Antibody Fv candidates against a Hyphomicrobiales gene transfer agent family protein

Target, Gene transfer agent family protein from Hyphomicrobiales: MTAIKSPVHRAFFGDKDYDFSLAPELIDELERLTGCGVGKLCKRFFAGDFGFREVLNIIRLGLIGGGETPKAAASLVAAYGERRPIMETYPLAVAILETLALGKATNTEEEG
Starting antibody Fv, heavy and light chains, each numbered sequentially: VH: EVQLQQSGAELVRPGASVKLSCTTSGFPGTHYTIHWVKQRPEQGLEWIGRLLASDGDTKYDPKFQGKATITVDTSSNTAYLHLSSLTSEDTAVYYCDGVLGLGSMSYWGPGTSVTVSS VL: DIVMTQSPSSLTVTTGEKVTMTCKSSQSLYVSFIGINLLTWYQQKPGQSPKLLIYWGSTRYSGVPDRFTGSGSGTDFTLSISGVQAEDLAVYYCQNLRNEPLTFGAGTKLELK

The two are predicted to dock like this:
Amino acid sequence: MTAIKSPVHRAFFGDKDYDFSLAPELIDELERLTGCGVGKLCKRFFAGDFGFREVLNIIRLGLIGGGETPKAAASLVAAYGERRPIMETYPLAVAILETLALGKATNTEEEG
Amino acid sequence: EVQLQQSGAELVRPGASVKLSCTTSGFPGTHYTIHWVKQRPEQGLEWIGRLLASDGDTKYDPKFQGKATITVDTSSNTAYLHLSSLTSEDTAVYYCDGVLGLGSMSYWGPGTSVTVSS
Amino acid sequence: DIVMTQSPSSLTVTTGEKVTMTCKSSQSLYVSFIGINLLTWYQQKPGQSPKLLIYWGSTRYSGVPDRFTGSGSGTDFTLSISGVQAEDLAVYYCQNLRNEPLTFGAGTKLELK
């Protein structure tokens, strides 16, 4: 496959599978919301250093980048993320950031 | 808290196939990567391939193309390693390793011994 | 494919000694975006599964004693054990997590006199 695919994490969340992706403008918003550069944010998250709201913002912005409207993304996070145990949402946020950091297009390996 | 459980030892004949399982517990959802690793008796570790549990996406070391197939059943949090056309070279312990955080989190199963014997 | 070369293949030491082993990759494992090296060290004791020891080249996994130190960057990595203890008898493997296939080194076997 020679076409470049956007780095997208696809996963079950709440009621069905969704695409999660952080496009540049969403990275800008994430940095504004967390006060933290995205590289440092990734390293913190992979090391277990995260905030409750940071987890939810990563998921919400990921949904928007995956094609959901801002309203739909906020509703999904409210319904399926906000009141759930952290261990359900934190691993998803980590996976979204892993895809951002070393997605198929950025790490020399194609994912099938 | 996170645990990987693997299926029991297999004694199989050359030419047969075998399907090994790896079930995760204590790790909710499908947001990790399952790696399969082969270790022949008195030998080192060989990476076979990995599966993204979230969407079933796989990659294999070229040496295992055609030999190994990795699948997942997300409803049971179980990944499978299917090995085909077994030979004595396939006699080994096969480990699963659940990985997240670009390697900051790694949880190994106990291994499954496969013995190919005529 | 990234080739991972570990040396020496084996070491025999007495308790209390310092040991050093190396792992060289044929390509850089450094990810500048995050500032980490995607190199993992595992410890495998006889009859057991491998266990995570050091990740990102130099970060000790939770519960790993301070006597284990990972260092290096890019292509050259070192695992040191200060004051080796009997329980450290194992084979130590490094693994590339930067590019698939995620290859392992051949291992360094630590034996005690």
């Amino acid at each position: 496959m020679t076409a470049i695919k956007s780095p997208v994490h696809r996963a079950f969340f709440g009621d069905k599978d969704y695409d999660f992706s952080l496009a540049p403008e969403l990275i800008d918003e994430l940095e504004r919301l967390t006060g933290c550069g995205v590289g440092k944010l990734c390293k913190r998250f992979f090391a277990g250093d995260f905030g409750f709201r940071e987890v939810l913002n990563i998921i919400r912005l990921g949904l928007i980048g995956g094609g959901e409207t801002p309203k739909a993304a906020a509703s999904l996070v409210a319904a399926y993320g906000e009141r759930r145990p952290i261990m359900e949402t934190y691993p998803l946020a980590v996976a979204i950031l892993e895809t951002l950091a070393l997605g198929k297009a950025t790490n020399t390996e194609e994912e099938g | 808290e996170v645990q990987l459980q693997q299926s029991g030892a297999e004694l199989v004949r050359p030419g047969a196939s075998v399907k090994l399982s790896c079930t995760t517990s204590g790790f909710p959802g499908t947001h990790y990567t399952i790696h399969w690793v082969k270790q022949r008796p008195e030998q080192g570790l060989e990476w076979i391939g990995r599966l993204l549990a979230s969407d079933g996406d796989t990659k294999y070391d070229p040496k295992f193309q055609g030999k190994a197939t990795i699948t997942v059943d997300t409803s049971s949090n179980t990944a499978y390693l299917h090995l085909s056309s077994l030979t004595s070279e396939d006699t080994a312990v096969y480990y699963c390793d659940g990985v997240l955080g670009l390697g900051s989190m790694s949880y190994w199963g106990p291994g499954t011994s496969v013995t190919v014997s005529s | 494919d990234i080739v991972m070369t570990q040396s020496p293949s084996s070491l025999t030491v007495t308790t209390g000694e310092k040991v050093t082993m190396t792992c060289k990759s044929s390509q850089s494992l450094y990810v500048s975006f995050i500032g980490i090296n995607l190199l993992t060290w595992y410890q495998q004791k006889p009859g057991q599964s491998p266990k995570l020891l050091i990740y990102w080249g130099s970060t000790r996994y939770s519960g790993v004693p301070d006597r284990f130190t990972g260092s290096g960057s890019g292509t050259d990595f070192t695992l040191s054990i200060s004051g080796v203890q009997a329980e450290d008898l194992a084979v130590y493997y490094c693994q590339n997590l930067r590019n698939e296939p995620l290859t392992f080194g051949a291992g360094t076997k630590l034996e005690l006199k």

All structures and binding outcomes described here are computed from models of the target and antibody together; none is measured.

1. The first candidate carries heavy-chain mutations R50Q and L52S (CDR-H2) and light-chain mutation F33Y (CDR-L1). It is predicted to bind worse than the starting design, which remains the running best. Neither heavy-chain position has a steady target contact before or after. Light-chain F33 rests against target V38 and A101, whereas Y33 keeps only A101. Nearby, light-chain V31 loses L102 and I34 loses K43. Tyrosine's added polarity may suit this mostly apolar spot less well, though three mutations arrive together.

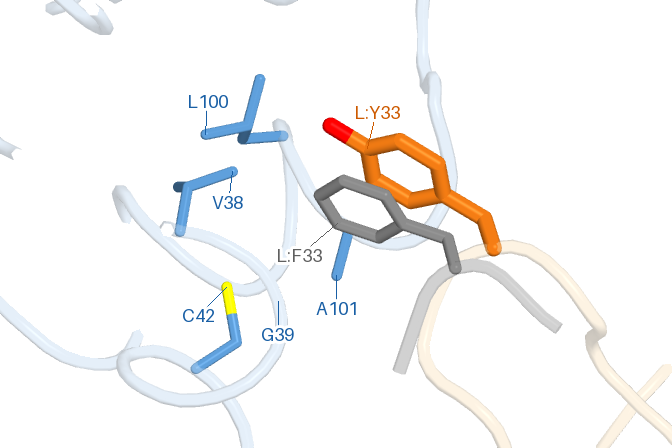
Light-chain F33Y, with the old side chain gray, the new one orange and target residues V38, G39, C42, L100 and A101 blue. These views use one predicted model apiece and draw its polar contacts as dashes; only those that persist from model to model count as bonds in the text.

2. Next come three heavy-chain mutations, K59L in CDR-H2 with L100I and G101N in CDR-H3. Together they are predicted to weaken binding, so the starting design stays the running best. L59 gains contact with target N107, but I100 loses the P91 and V94 contacts that L100 makes. G101's backbone H-bond to E98 gives way to side-chain H-bonds from N101 to the backbone of F46 and to Y90. The antibody also shifts on the target, and heavy-chain S54 loses its H-bond to the backbone of R10. The new H-bonds apparently do not make up for the lost contacts.

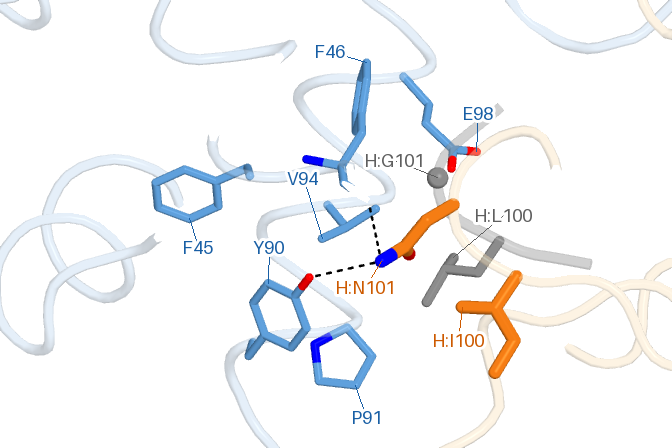
Heavy-chain G101N and L100I, shown with target residues F45, F46, Y90, P91, V94 and E98.

3. This candidate pairs two heavy-chain mutations, L52W in CDR-H2 and S104R in CDR-H3. It is predicted to bind far worse, and the starting design is kept. W52 reaches target H9, A95 and K104, where L52 has no steady contact. R104 retains the H-bond to the backbone of F46 and adds contact with A47. Meanwhile, heavy-chain L100 loses P91 and V94. A bulky, charged arginine may fit poorly beside F46 and A47, but the pair alone cannot show which mutation does the damage.

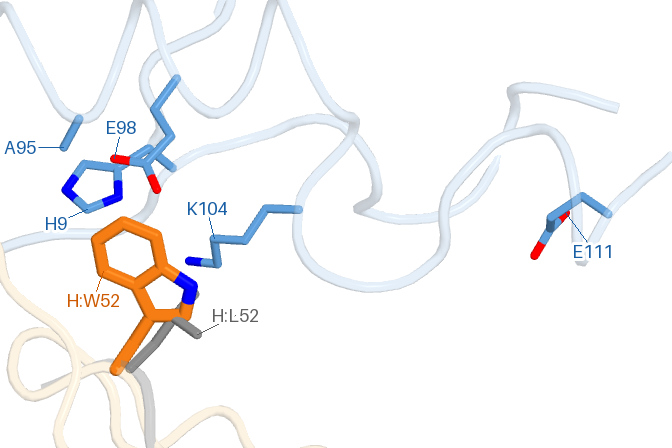
Heavy-chain L52W, shown with target residues H9, A95, E98, K104 and E111.

4. Heavy-chain L52W and D57N (both CDR-H2) are combined with light-chain I34T (CDR-L1). The trio is predicted to bind better than the starting design and becomes the running best. W52 now meets target H9, A95, E98 and K104, and N57 turns D57's slight contact with K104 into a steady one. T34 gives up I34's firm contacts with K43 and A101 for light ones with G39, C42 and K43. Heavy-chain K59 gains a salt bridge with E110. The broad aromatic surface of W52 is a likely contributor, and its presence here suggests that tryptophan is not what spoils the previous candidate.

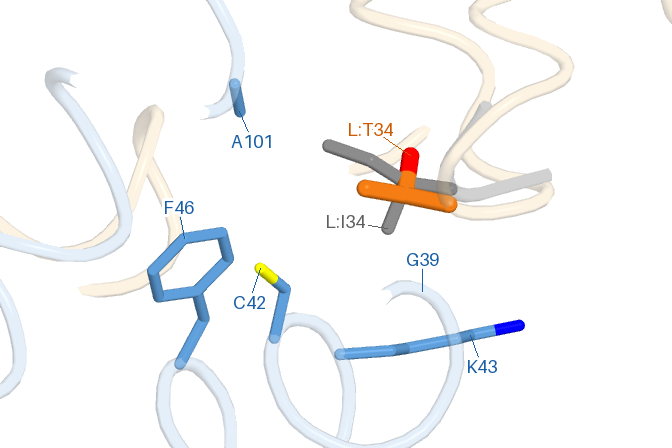
Light-chain I34T, shown with target residues G39, C42, K43, F46 and A101.

5. Two mutations are added, heavy-chain L100F in CDR-H3 and light-chain I36M in CDR-L1. The change is predicted to be helpful, and this candidate takes over as the running best. F100 keeps L100's contacts with target P91 and V94 and adds Y90. M36 keeps K43 and adds F46. Larger apolar side chains plausibly cover more of these surfaces, though the two effects are not separated.

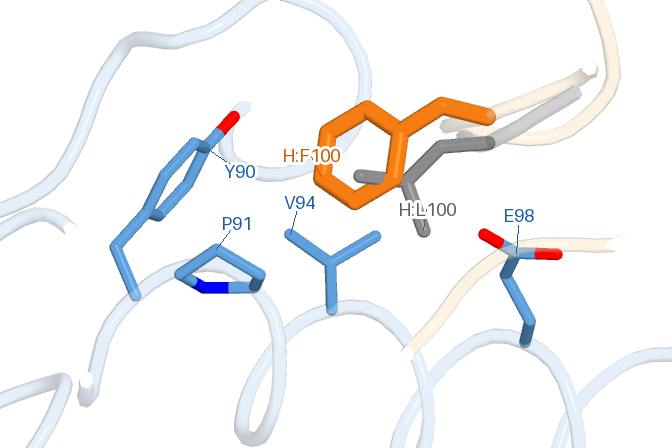
Heavy-chain L100F, shown with target residues Y90, P91, V94 and E98.

6. Here the heavy chain changes twice, with S54E in CDR-H2 and F100Y in CDR-H3. The pair is predicted to destabilize the complex severely, leaving the running best unchanged. S54's side-chain H-bond to the backbone of target R10 disappears, and E54 only grazes A11 and F12. Y100 loses firm contact with Y90, P91 and V94. Heavy-chain R50 also loses its H-bond to the backbone of A105. Phenylalanine and tyrosine are both aromatic, so the added polarity of Y100 may be part of the problem.

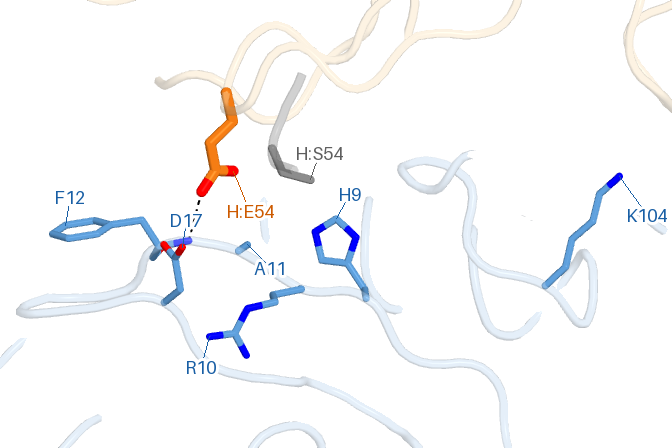
Heavy-chain S54E, shown with target residues H9, R10, A11, F12, D17 and K104.

7. Heavy-chain S54Y (CDR-H2) and G101D (CDR-H3) go in together. This candidate is predicted to be far worse, so the running best stands. S54 H-bonds to the backbone of target R10 and touches A11, while G101 makes a backbone H-bond to E98. The model finds no trustworthy placement for the mutant, so its own contacts cannot be read. One possible cause is repulsion between D101 and E98, both negatively charged.

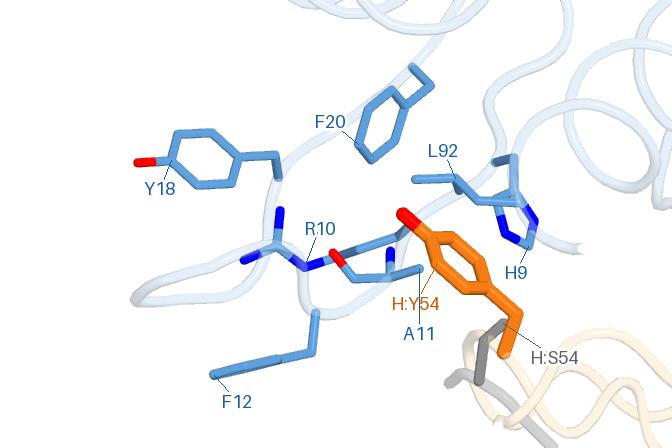
Heavy-chain S54Y, laid onto the earlier design's pose, with target residues H9, R10, A11, F12, Y18, F20 and L92.

8. The next set is heavy-chain R50N and N57T, both in CDR-H2, with light-chain F33N in CDR-L1. Binding is predicted to weaken greatly, and the running best is retained. R50's H-bond to the backbone of target A105 has no replacement from N50. T57 H-bonds to the backbone of N107 instead of K104. N33 makes an H-bond to the backbone of A101 but loses F33's contacts with V38, L100 and A101. The pose shifts, and heavy-chain W52 loses H9, E98 and K104. Small, polar asparagine is probably a poor substitute for phenylalanine in this apolar pocket.

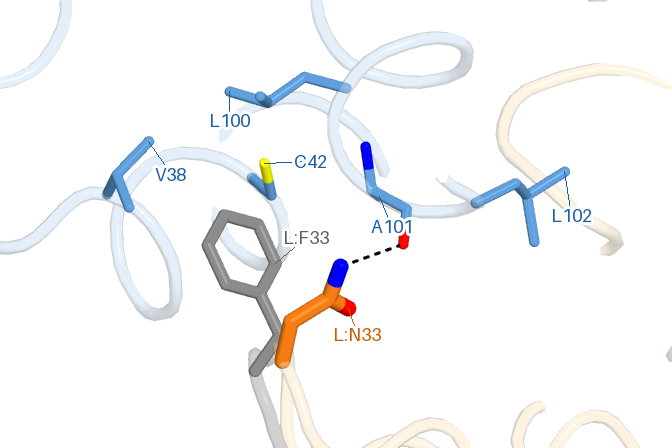
Light-chain F33N, shown with target residues V38, C42, L100, A101 and L102.

9. Three light-chain mutations in CDR-L1 follow: F33P, G35M and L38E. The combination is predicted to be strongly harmful and is not carried forward. In the running best, F33 covers target V38, L100 and A101, G35 lies lightly against K43, and L38 meets L102. No reliable pose emerges for the mutant, so the new contacts are unknown. A charged E38 facing apolar L102 is one plausible source of trouble.

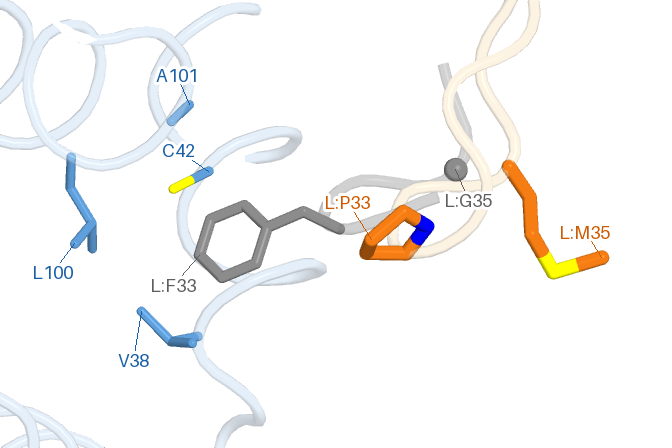
Light-chain F33P and G35M, laid onto the earlier design's pose, with target residues V38, C42, L100 and A101.

10. Heavy-chain K59N (CDR-H2) is joined by light-chain T34W (CDR-L1) and W56M (CDR-L2). The candidate is predicted to bind far worse, and the running best does not change. K59 touches target T106 and N107 and forms a salt bridge with E111. T34 makes light contact with G39, C42 and K43, while W56 lies against K43, F46 and A47. The mutant again lacks a dependable pose. Tryptophan is much larger than threonine and may crowd position 34, but the other two mutations could matter as much.

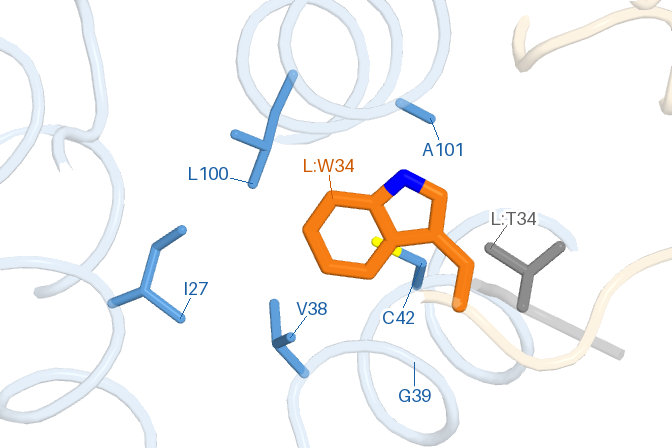
Light-chain T34W, shown with target residues I27, V38, G39, C42, L100 and A101.

11. Heavy-chain K59Y (CDR-H2) is tested with light-chain L102H (CDR-L3). This candidate is predicted to strengthen binding and becomes the running best. Y59 gives up K59's salt bridge with target E111, keeps T106 and N107, and adds A105. Light-chain position 102 has no steady target contact with either residue. The aromatic surface of Y59 may more than repay the lost charge pairing.

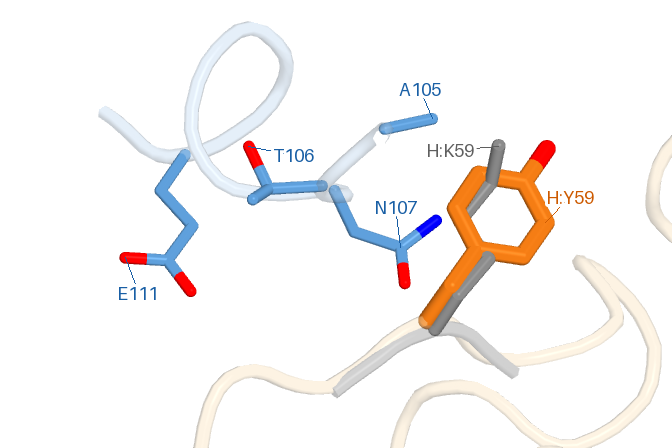
Heavy-chain K59Y, shown with target residues A105, T106, N107 and E111.

12. The mutations here are heavy-chain N57R (CDR-H2) and G101A (CDR-H3), plus light-chain G35T (CDR-L1). They are predicted to destabilize the complex badly, and the running best holds. R57 loses N57's contact with target K104 and only brushes R10. A101 keeps the backbone H-bond to E98 and adds F46, while position 35 still touches K43 lightly. The pose shifts, costing heavy-chain R50 its H-bond to A105 and W52 its contacts with E98 and K104. Positive R57 is probably repelled by K104 and R10.

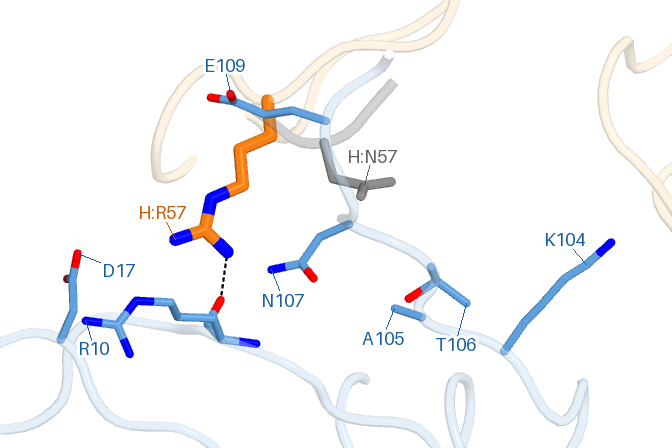
Heavy-chain N57R, shown with target residues R10, D17, K104, A105, T106, N107 and E109.

13. Three heavy-chain positions change, with R50I in CDR-H2 and L102Y and S104W in CDR-H3. The result is predicted to be much worse binding, and the running best is kept. I50 loses the H-bond to the backbone of target A105. Y102 preserves contact with F46, E98 and L102 and adds an H-bond to the backbone of E98. W104 trades S104's H-bond to the backbone of F46 for contact with F46, A47 and G48. Heavy-chain W52 loses H9, A95 and E98. Isoleucine's side chain cannot H-bond, which may explain part of the loss.

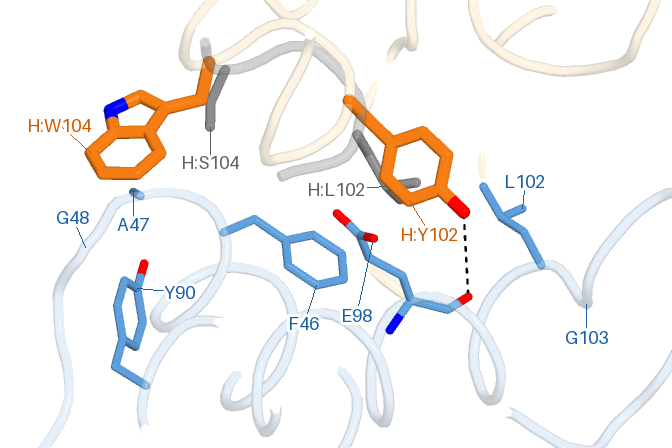
Heavy-chain L102Y and S104W, shown with target residues F46, A47, G48, Y90, E98, L102 and G103.

14. Heavy-chain Y59S (CDR-H2) and L102M (CDR-H3) accompany light-chain T34Q (CDR-L1). Together they are predicted to be very harmful, so the running best remains in place. S59 retains only a faint contact with target A105, and heavy-chain Y60 and Q65 both lose N107. M102 keeps all of L102's contacts and adds a backbone H-bond to E98. Q34 spreads light contacts over several residues but loses T34's firmer one with G39. Serine is probably too small to replace Y59's surface.

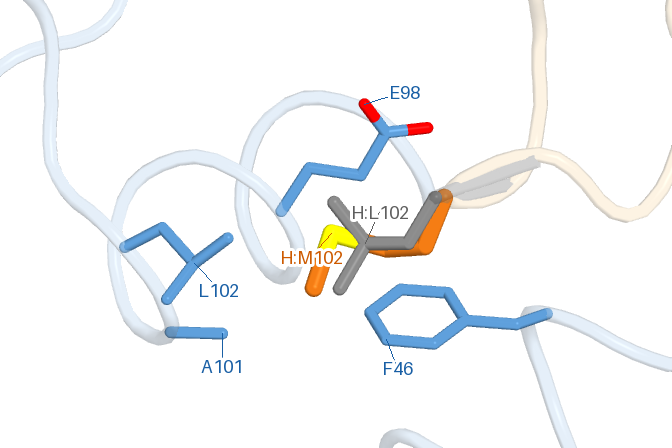
Heavy-chain L102M, shown with target residues F46, E98, A101 and L102.

15. This candidate has heavy-chain S54H (CDR-H2) and F100M (CDR-H3) with light-chain W56V (CDR-L2). It is predicted to bind far worse than the running best, which is unchanged. H54 keeps the H-bond to the backbone of target R10 and contact with A11, and adds H9. M100 retains only P91, losing Y90 and V94, and V56 loses all of W56's contacts with K43, F46 and A47. Heavy-chain D55 also loses its salt bridge with K104. Losing two large aromatic side chains likely leaves apolar surface uncovered.

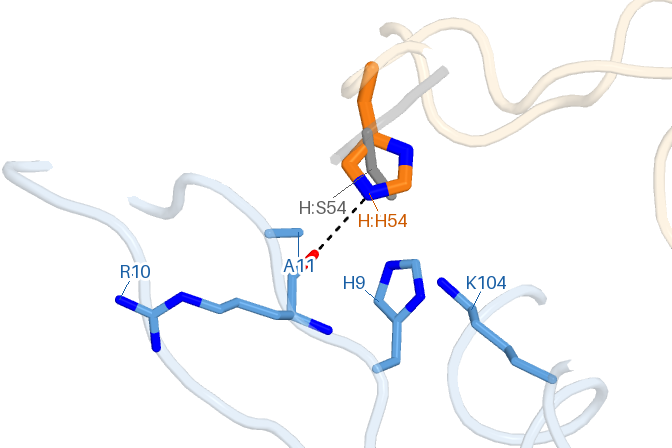
Heavy-chain S54H, shown with target residues H9, R10, A11 and K104.

The overall best is the candidate from paragraph 11, predicted to bind far better than the starting design. It carries heavy-chain L52W, D57N, K59Y and L100F and light-chain I34T, I36M and L102H.

Final antibody Fv, heavy and light chains: VH: EVQLQQSGAELVRPGASVKLSCTTSGFPGTHYTIHWVKQRPEQGLEWIGRLWASDGNTYYDPKFQGKATITVDTSSNTAYLHLSSLTSEDTAVYYCDGVFGLGSMSYWGPGTSVTVSS VL: DIVMTQSPSSLTVTTGEKVTMTCKSSQSLYVSFTGMNLLTWYQQKPGQSPKLLIYWGSTRYSGVPDRFTGSGSGTDFTLSISGVQAEDLAVYYCQNLRNEPHTFGAGTKLELK

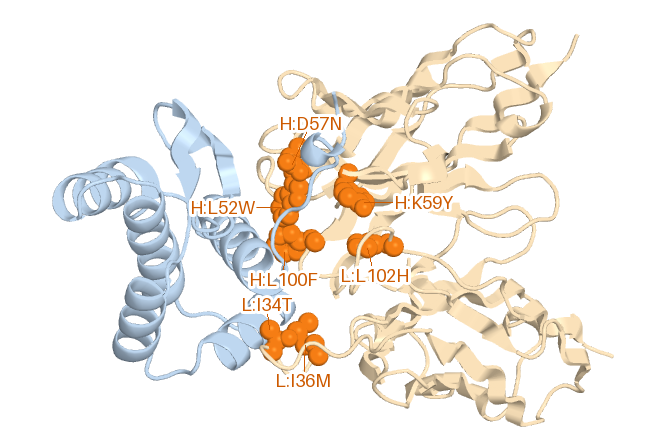
The whole final complex, with the target pale blue, the binder pale orange and the side chains that differ from the start as orange spheres.

What this target wants from a binder

The predictions favor broad aromatic side chains at three heavy-chain positions: W52 against target H9, A95, E98 and K104; Y59 against A105, T106 and N107; and F100 against Y90, P91 and V94. At position 100, isoleucine, tyrosine and methionine all appear in losing candidates. On the light chain, F33 and W56 cover apolar surface around V38, L100, A101, F46 and A47, and no replacement tried at either position does better. M36 and L38 add apolar contact with F46 and L102.

Polar groups matter at the edges. Heavy-chain R50 and S54 H-bond to the backbones of A105 and R10, S104 does the same at F46, and D55 pairs with K104. N57 also suits the K104 region. Small residues, G101 on the heavy chain and T34 on the light chain, look preferable to the alternatives tried.

It seems wise to avoid new positive charge near K104 and R10, negative charge near E98, and charged or small polar groups in the apolar pockets. These lessons stay tentative, because every candidate combines mutations. Heavy-chain L102 is the clearest caution: tyrosine and methionine keep its contacts, yet both sit in losing candidates, and contacts at that position do not explain why.